# Designing a minibinder against a DUF2624 protein

The target is a DUF2624 domain-containing protein from Bacillaceae.

Target sequence: MNIYHKIVNQKIKTITVDELLSYSSKYDISLTRPQAQKAIKYLKSKADTKIDIFDSEERKKLLKEIAKVTSPEVARQLNILFNEFTK

Starting binder: SNETLRKAIDIVVELNADFLANAVLTKEDLEQLEGLLKNMIDHFKRRKKRSTDPERRQVFQDGIDKLEAILKEVQRRIRNA

Predicted structure:
């Protein structure tokens, strides 16, 4: 099993709405509590699916789904952070 | 922006630190995590080397220092496994 998948799955298992909102405030992601609730529900439904965020097509699909459950702005903000990390 | 870069690096640092603190890890898992951390550290060292902006270089160095601390703990656990 890929260690990236274990890292992501462990975070998904333990993360709370309050933690996600804390991260969103800290990192300037425009996320409301209802959006955080929907995002967590979506992410937990994808646990153990072995999504590779470094694959361009898989990342685009993930961001599209996140935009649907939260907003296009949240997805854009996350994409900016990902691009800064990987340059 | 340098602020955006710091946020991105800090997210990854926190994710790895939390994983190490909370997951049940085999020796094989720890060895894979060691490799991942070394690759990230090398990636940021190369980007620091290419950067001429002192502030941006410090952002990379801060991240490298934090990742190296996590790496040292991973290596300690491998030795004791």
């Amino acid at each position: 099993m890929n260690i990236y998948h274990k890292i992501v799955n462990q975070k998904i298992k333990t993360i709370t709405v309050d933690e996600l909102l804390s991260y969103s405030s800290k990192y300037d992601i425009s996320l409301t509590r209802p959006q955080a609730q929907k995002a967590i529900k979506y992410l937990k439904s994808k646990a153990d699916t072995k999504i590779d965020i470094f694959d361009s097509e898989e990342r685009k699909k993930l961001l599209k789904e996140i935009a649907k459950v939260t907003s296009p702005e949240v997805a854009r903000q996350l994409n900016i952070l990902f691009n800064e990390f990987t340059k | 922006s340098n602020e955006t870069l710091r946020k991105a690096i800090d997210i990854v640092v926190e994710l790895n630190a939390d994983f190490l603190a909370n997951a049940v890890l085999t020796k094989e898992d720890l060895e894979q995590l060691e490799g991942l951390l070394k690759n990230m550290i090398d990636h940021f060292k190369r980007r620091k080397k290419r950067s001429t902006d002192p502030e941006r270089r410090q952002v990379f160095q801060d991240g490298i220092d934090k990742l190296e601390a996590i790496l040292k703990e991973v290596q300690r656990r491998i030795r004791n496994a």

All structures here are modeled, so every effect on binding is a prediction rather than a measurement.

## The edges of the interface

The first variant, with Asp29Glu and His43Phe in binder helix 2, is predicted to be harmful. Glu29 keeps the salt bridge to target Lys6. Phe43 packs against target Phe85, replacing a hydrogen bond to that residue's backbone, and binder Met40 loses contact with Phe85. The starting design remains the incumbent.

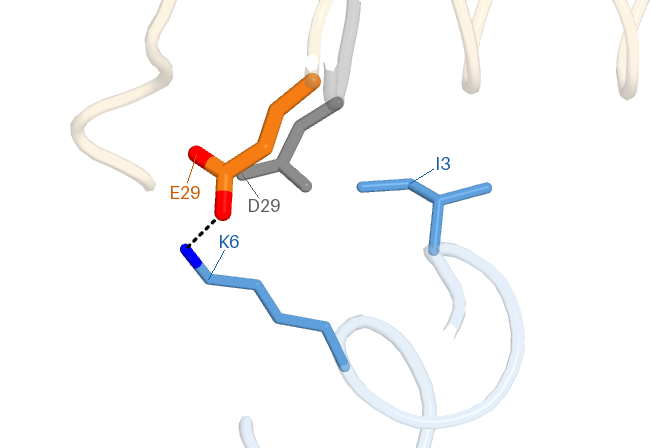
Asp29Glu beside target Ile3 and Lys6, with the old side chain gray, the new one orange and target residues blue. In every panel, a dashed line is a polar contact in that particular model; the description keeps to bonds found in a majority of the models.

Together, Thr4Asn, His43Phe and Arg56Glu are predicted to be helpful. Asn4, in helix 1, adds target Leu81 to its contact with Glu84. Replacing Arg56 in helix 3 gives up a salt bridge to target Glu84 but removes a positive charge near target Lys87, possibly easing repulsion. His43Phe appears in both variants so far, so their differing outcomes depend on its companions. All three substitutions carry forward.

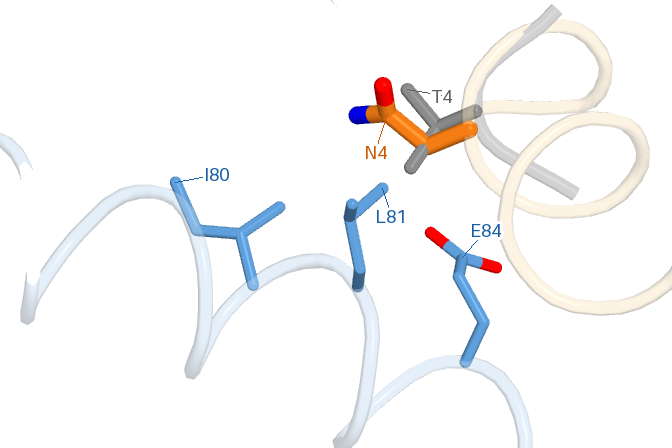
Thr4Asn with target Ile80, Leu81 and Glu84.

For Asn16Leu with Ala23Thr, the predicted effect is helpful. Position 16 only grazes target Ile7 before and after, and loop residue 23 loosens its contact with target Gln10. The benefit may be indirect: binder Lys7 gains a hydrogen bond to the backbone of target Tyr27, while binder Leu15 and Leu33 now meet target Tyr23 and Ile3, respectively. This variant becomes the incumbent.

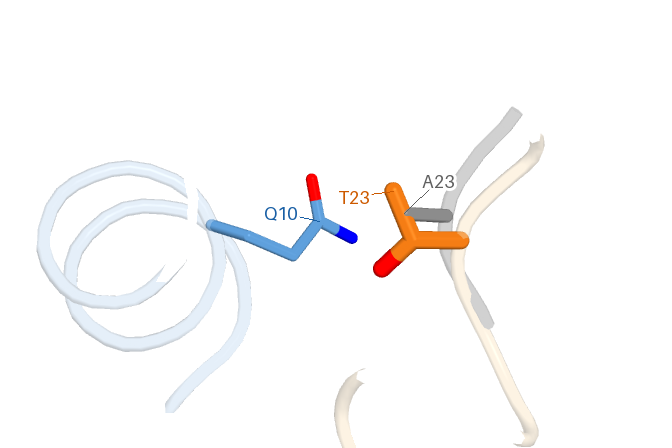
Ala23Thr next to target Gln10.

## Around target Phe85 and Ile3

Val12Arg and Asp18Asn, both in helix 1, are predicted to be very harmful. Arg12 still touches target Phe85, but brings a charge to a hydrophobic contact. Neutral Asn18 forfeits the salt bridge to target Lys11. Either could be costly, and the incumbent stays.

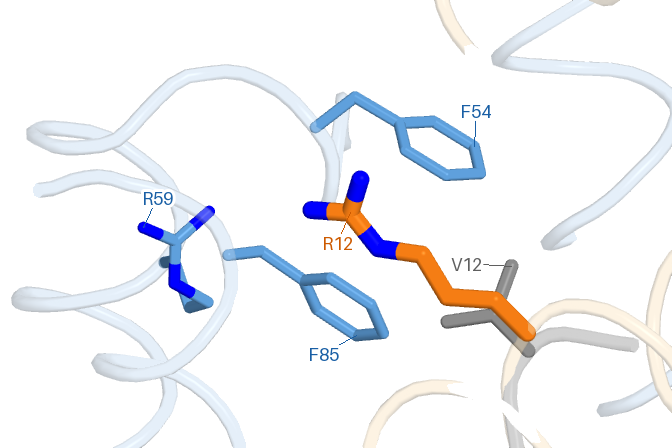
Val12Arg with target Phe54, Arg59 and Phe85.

Pairing Ser1Gly with Gln32Met is predicted to be harmful. The binder's first residue loses its backbone hydrogen bond to target Glu84. Met32 packs against target Ile3 as glutamine did, but has no amide to bond with its backbone. These lost polar links may explain the decline, and neither substitution is kept.

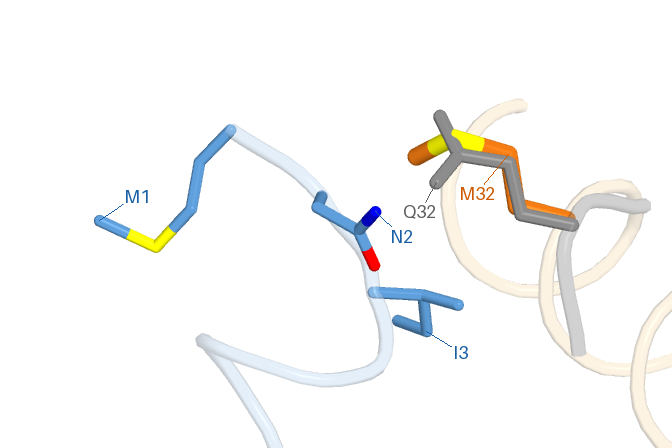
Gln32Met near target Met1, Asn2 and Ile3.

Ala8His, Gln32Ile and Phe43His are predicted to be very harmful as a set, and are dropped. The model cannot place this binder reliably, so its new contacts are unknown. In the incumbent, Ala8 sits against target Leu81 and Phe85, where a histidine ring may not fit. Isoleucine also lacks the amide that Gln32 offers target Ile3, and Phe43 had rested on target Thr86.

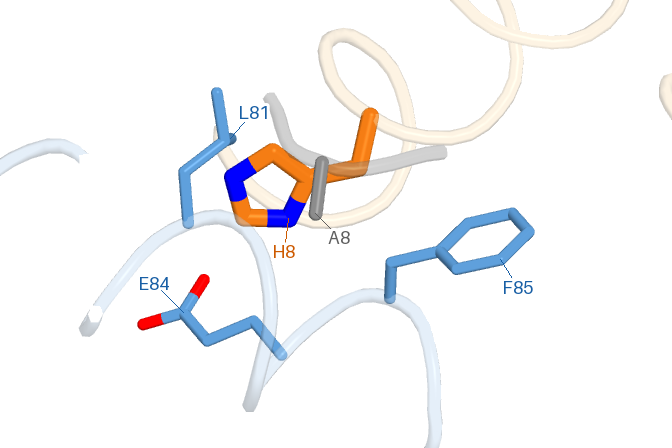
Ala8His with target Leu81, Glu84 and Phe85.

With Val12Ile and Phe44Trp, the prediction is again very harmful, leaving the incumbent in place. Both larger side chains still contact target Phe85, but binder Ala8 loses target Leu81, and binder Lys7 loses its hydrogen bond to target Tyr27. Extra bulk around Phe85 may displace helix 1.

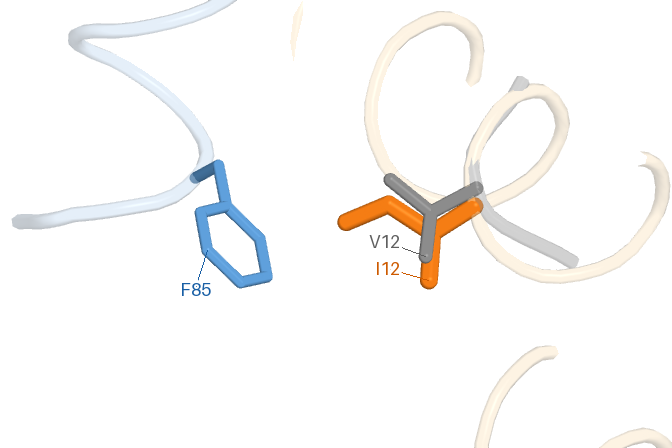
Val12Ile beside target Phe85.

## The target's N-terminal region

The combination of Glu14Lys, Phe19Tyr and Arg47Asn is predicted to be very harmful and is set aside. Lys14 loses the salt bridge to target Lys26 and the hydrogen bond to target Tyr27. The shorter Asn47 loses hydrogen bonds to the backbone of target Glu84, Phe85 and Lys87. Tyr19 retains phenylalanine's contacts with target Ile3, Lys6, Ile7 and Gln10, making the polar losses the likelier cause.

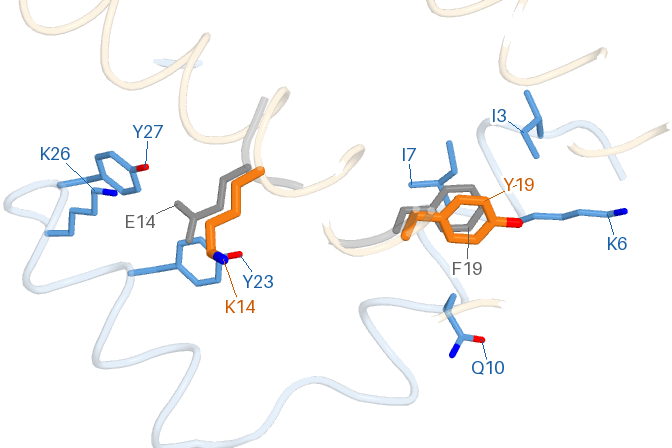
Phe19Tyr and Glu14Lys with target Ile3, Lys6, Ile7, Gln10, Tyr23, Lys26 and Tyr27.

Asp10Ala plus Leu33Phe is predicted to be harmful. Ala10 still touches target Tyr27, and Phe33 extends its reach from target Ile3 to Ile7. However, binder Lys7 loses its hydrogen bond to Tyr27, and binder Met40 leaves target Phe85. Added packing in one place apparently fails to offset losses elsewhere, so the incumbent stands.

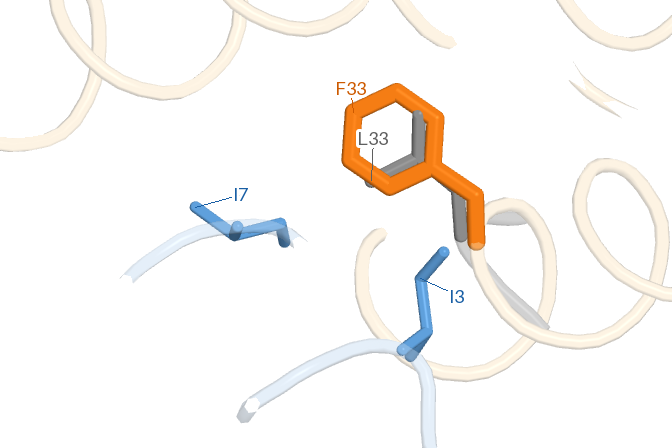
Leu33Phe with target Ile3 and Ile7.

## The target's C-terminal helix

Combining Asn4Trp, Phe44Leu and Arg47Ala is predicted to be very harmful. Trp4 adds target Gln77 to its contacts with Ile80, Leu81 and Glu84. Meanwhile Leu44 no longer reaches target Phe85, and Ala47 cannot make arginine's hydrogen bonds to the target backbone. Helix 2 seems to lose its hold on the target's end, and the variant is discarded.

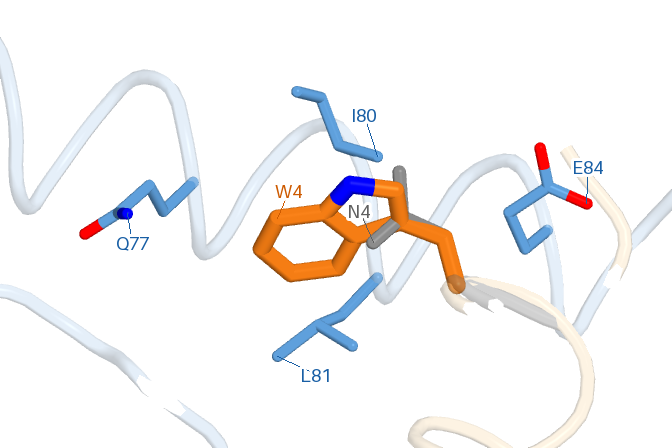
Asn4Trp with target Gln77, Ile80, Leu81 and Glu84.

For Leu5Asn and Ala8Ile, the predicted effect is very harmful, and neither is retained. Asn5 only brushes target Glu84, against which leucine packed. Ile8 keeps target Leu81 and Phe85, but binder Val12 loses Phe85 and binder Asp10 loses target Tyr27. A branched side chain at position 8 may wedge the helices apart.

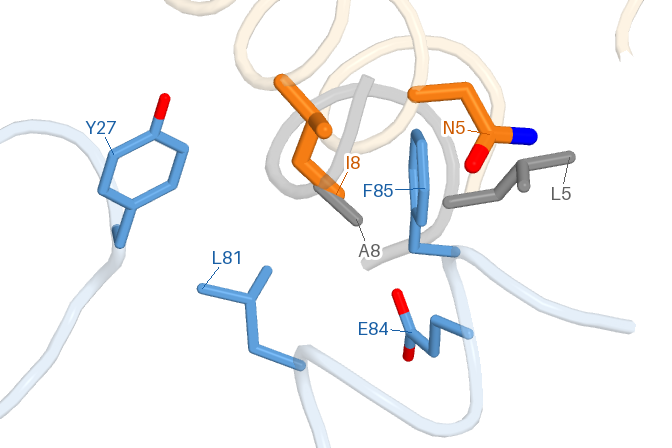
Ala8Ile and Leu5Asn with target Tyr27, Leu81, Glu84 and Phe85.

## Along binder helices 1 and 2

Glu14Arg, Leu16Val and Asn22Gln together are predicted to be harmful. Arg14 puts a positive charge near target Lys26, replacing a salt bridge with likely repulsion, and loses the hydrogen bond to target Tyr27. Val16 gives up a faint contact with target Ile7, while position 22 stays peripheral. Charge reversal is the leading suspect, and the incumbent is unchanged.

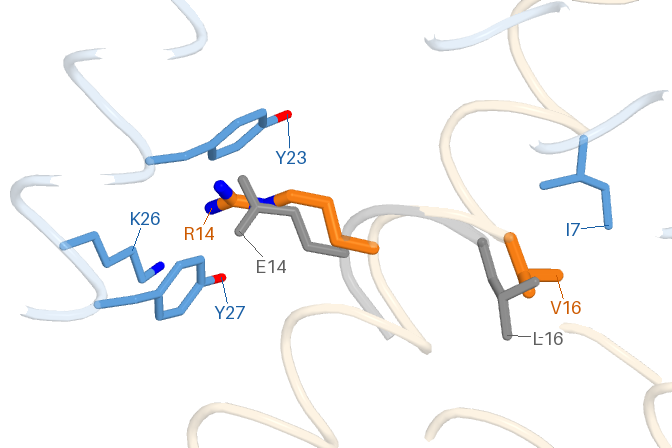
Glu14Arg and Leu16Val with target Ile7, Tyr23, Lys26 and Tyr27.

A variant carrying Val12Leu, Leu15Ile and Phe43Asp is predicted to be harmful and goes no further. Leu12 still meets target Phe85. Ile15 only grazes the target, whereas leucine packed against its Lys11 and Tyr23, and Asp43 gives up target Thr86. Reduced packing at these two positions plausibly accounts for the result.

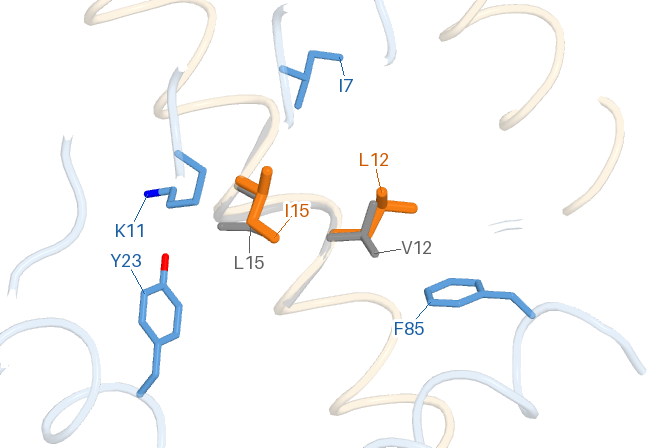
Leu15Ile and Val12Leu with target Ile7, Lys11, Tyr23 and Phe85.

Leu15Met with Asp29Thr is predicted to be harmful, so the incumbent holds. Met15 keeps target Lys11 but loses Tyr23. Thr29 replaces the salt bridge to target Lys6 with a hydrogen bond, probably a weaker attraction. Binder Gln32 also loses its hydrogen bond to target Ile3.

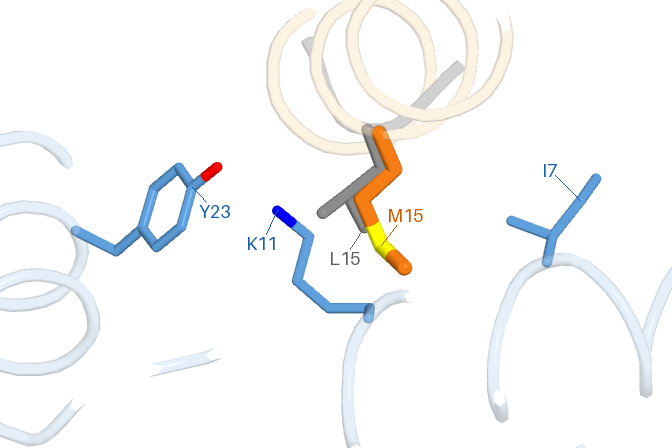
Leu15Met with target Ile7, Lys11 and Tyr23.

The prediction for Ile11Ala and Phe43Trp is harmful, and both are dropped. Ala11 still touches target Tyr27 but offers its ring less hydrophobic surface, and binder Lys7 and Asp10 lose their hydrogen bond and packing contact there, respectively. Trp43 meets target Phe85 instead of Thr86, which apparently does not compensate.

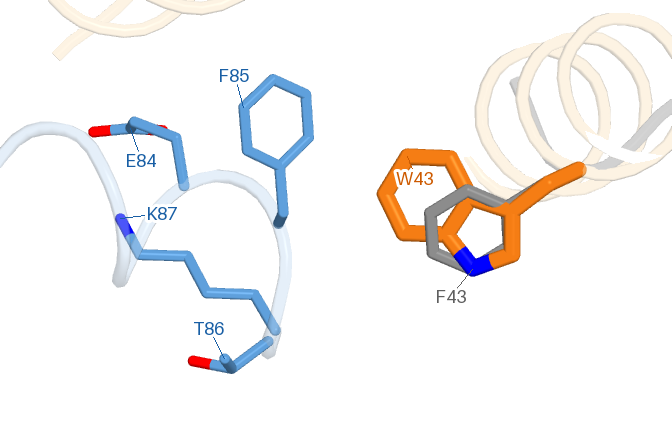
Phe43Trp with target Glu84, Phe85, Thr86 and Lys87.

Lys7Leu, Asp29Glu and Leu36Phe are predicted to be very harmful in combination, and the incumbent is kept. Leu7 preserves packing against target Tyr27 and Leu81, but loses the salt bridge to target Asp28 and the hydrogen bond to the Tyr27 backbone. Glu29 still pairs with target Lys6, while Phe36 loses leucine's faint contacts with target Ile3 and Ile7. Losing the lysine's amino group is a plausible cause, though untested alone.

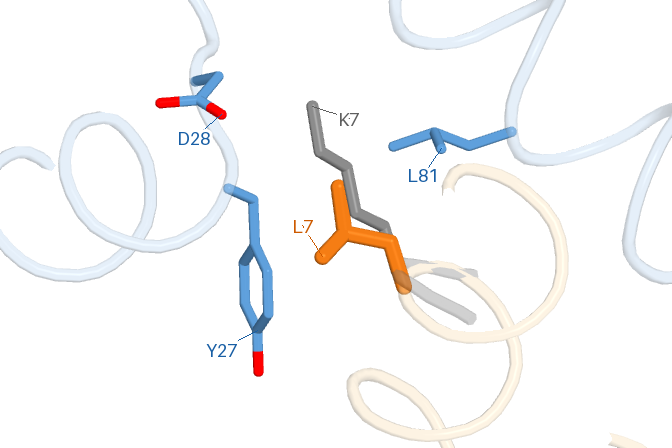
Lys7Leu with target Tyr27, Asp28 and Leu81.

## The complete interface

The best design comes from the third variant and carries Thr4Asn, Asn16Leu, Ala23Thr, His43Phe and Arg56Glu. It is predicted to be a large improvement on the start, with a confidently modeled interface.

Final binder: SNENLRKAIDIVVELLADFLANTVLTKEDLEQLEGLLKNMIDFFKRRKKRSTDPEERQVFQDGIDKLEAILKEVQRRIRNA

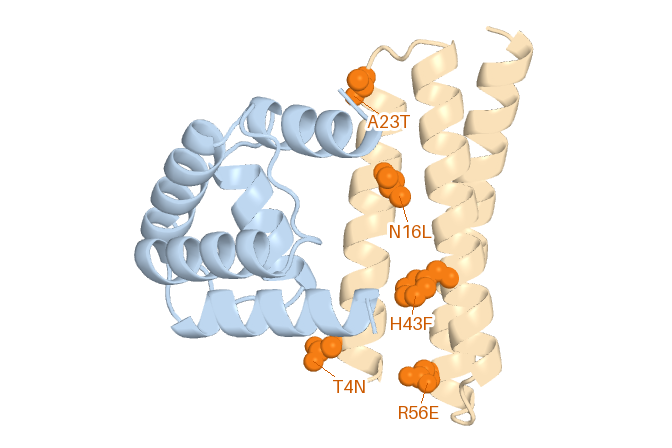
The final complex, with the target pale blue, the binder pale orange and side chains that differ from the start as orange spheres.

Because every variant combines substitutions, preferences at single positions are inferences. The predictions favor closely fitted hydrophobic packing. Binder Ala8, Val12, Met40 and Phe44 surround target Phe85, with Phe43 nearby on target Thr86. Binder Phe19 and Leu33 cover target Ile3, while binder Ile11 and Leu15 rest on target Tyr27 and Tyr23, respectively.

Around this packing, the predictions favor complementary charges: binder Lys7 opposite target Asp28, and acidic binder residues 14, 18 and 29 opposite target Lys26, Lys11 and Lys6, respectively. They also favor hydrogen-bond donors that reach the target backbone, namely binder Lys7 at Tyr27, binder Gln32 at Ile3 and binder Arg47 at the C-terminus.

The changes to avoid, on these predictions, are added bulk at binder positions 8 and 12, a positive charge at 14, a shorter side chain at 47, and hydrophobic replacements that sacrifice the polar contacts at 7 or 32.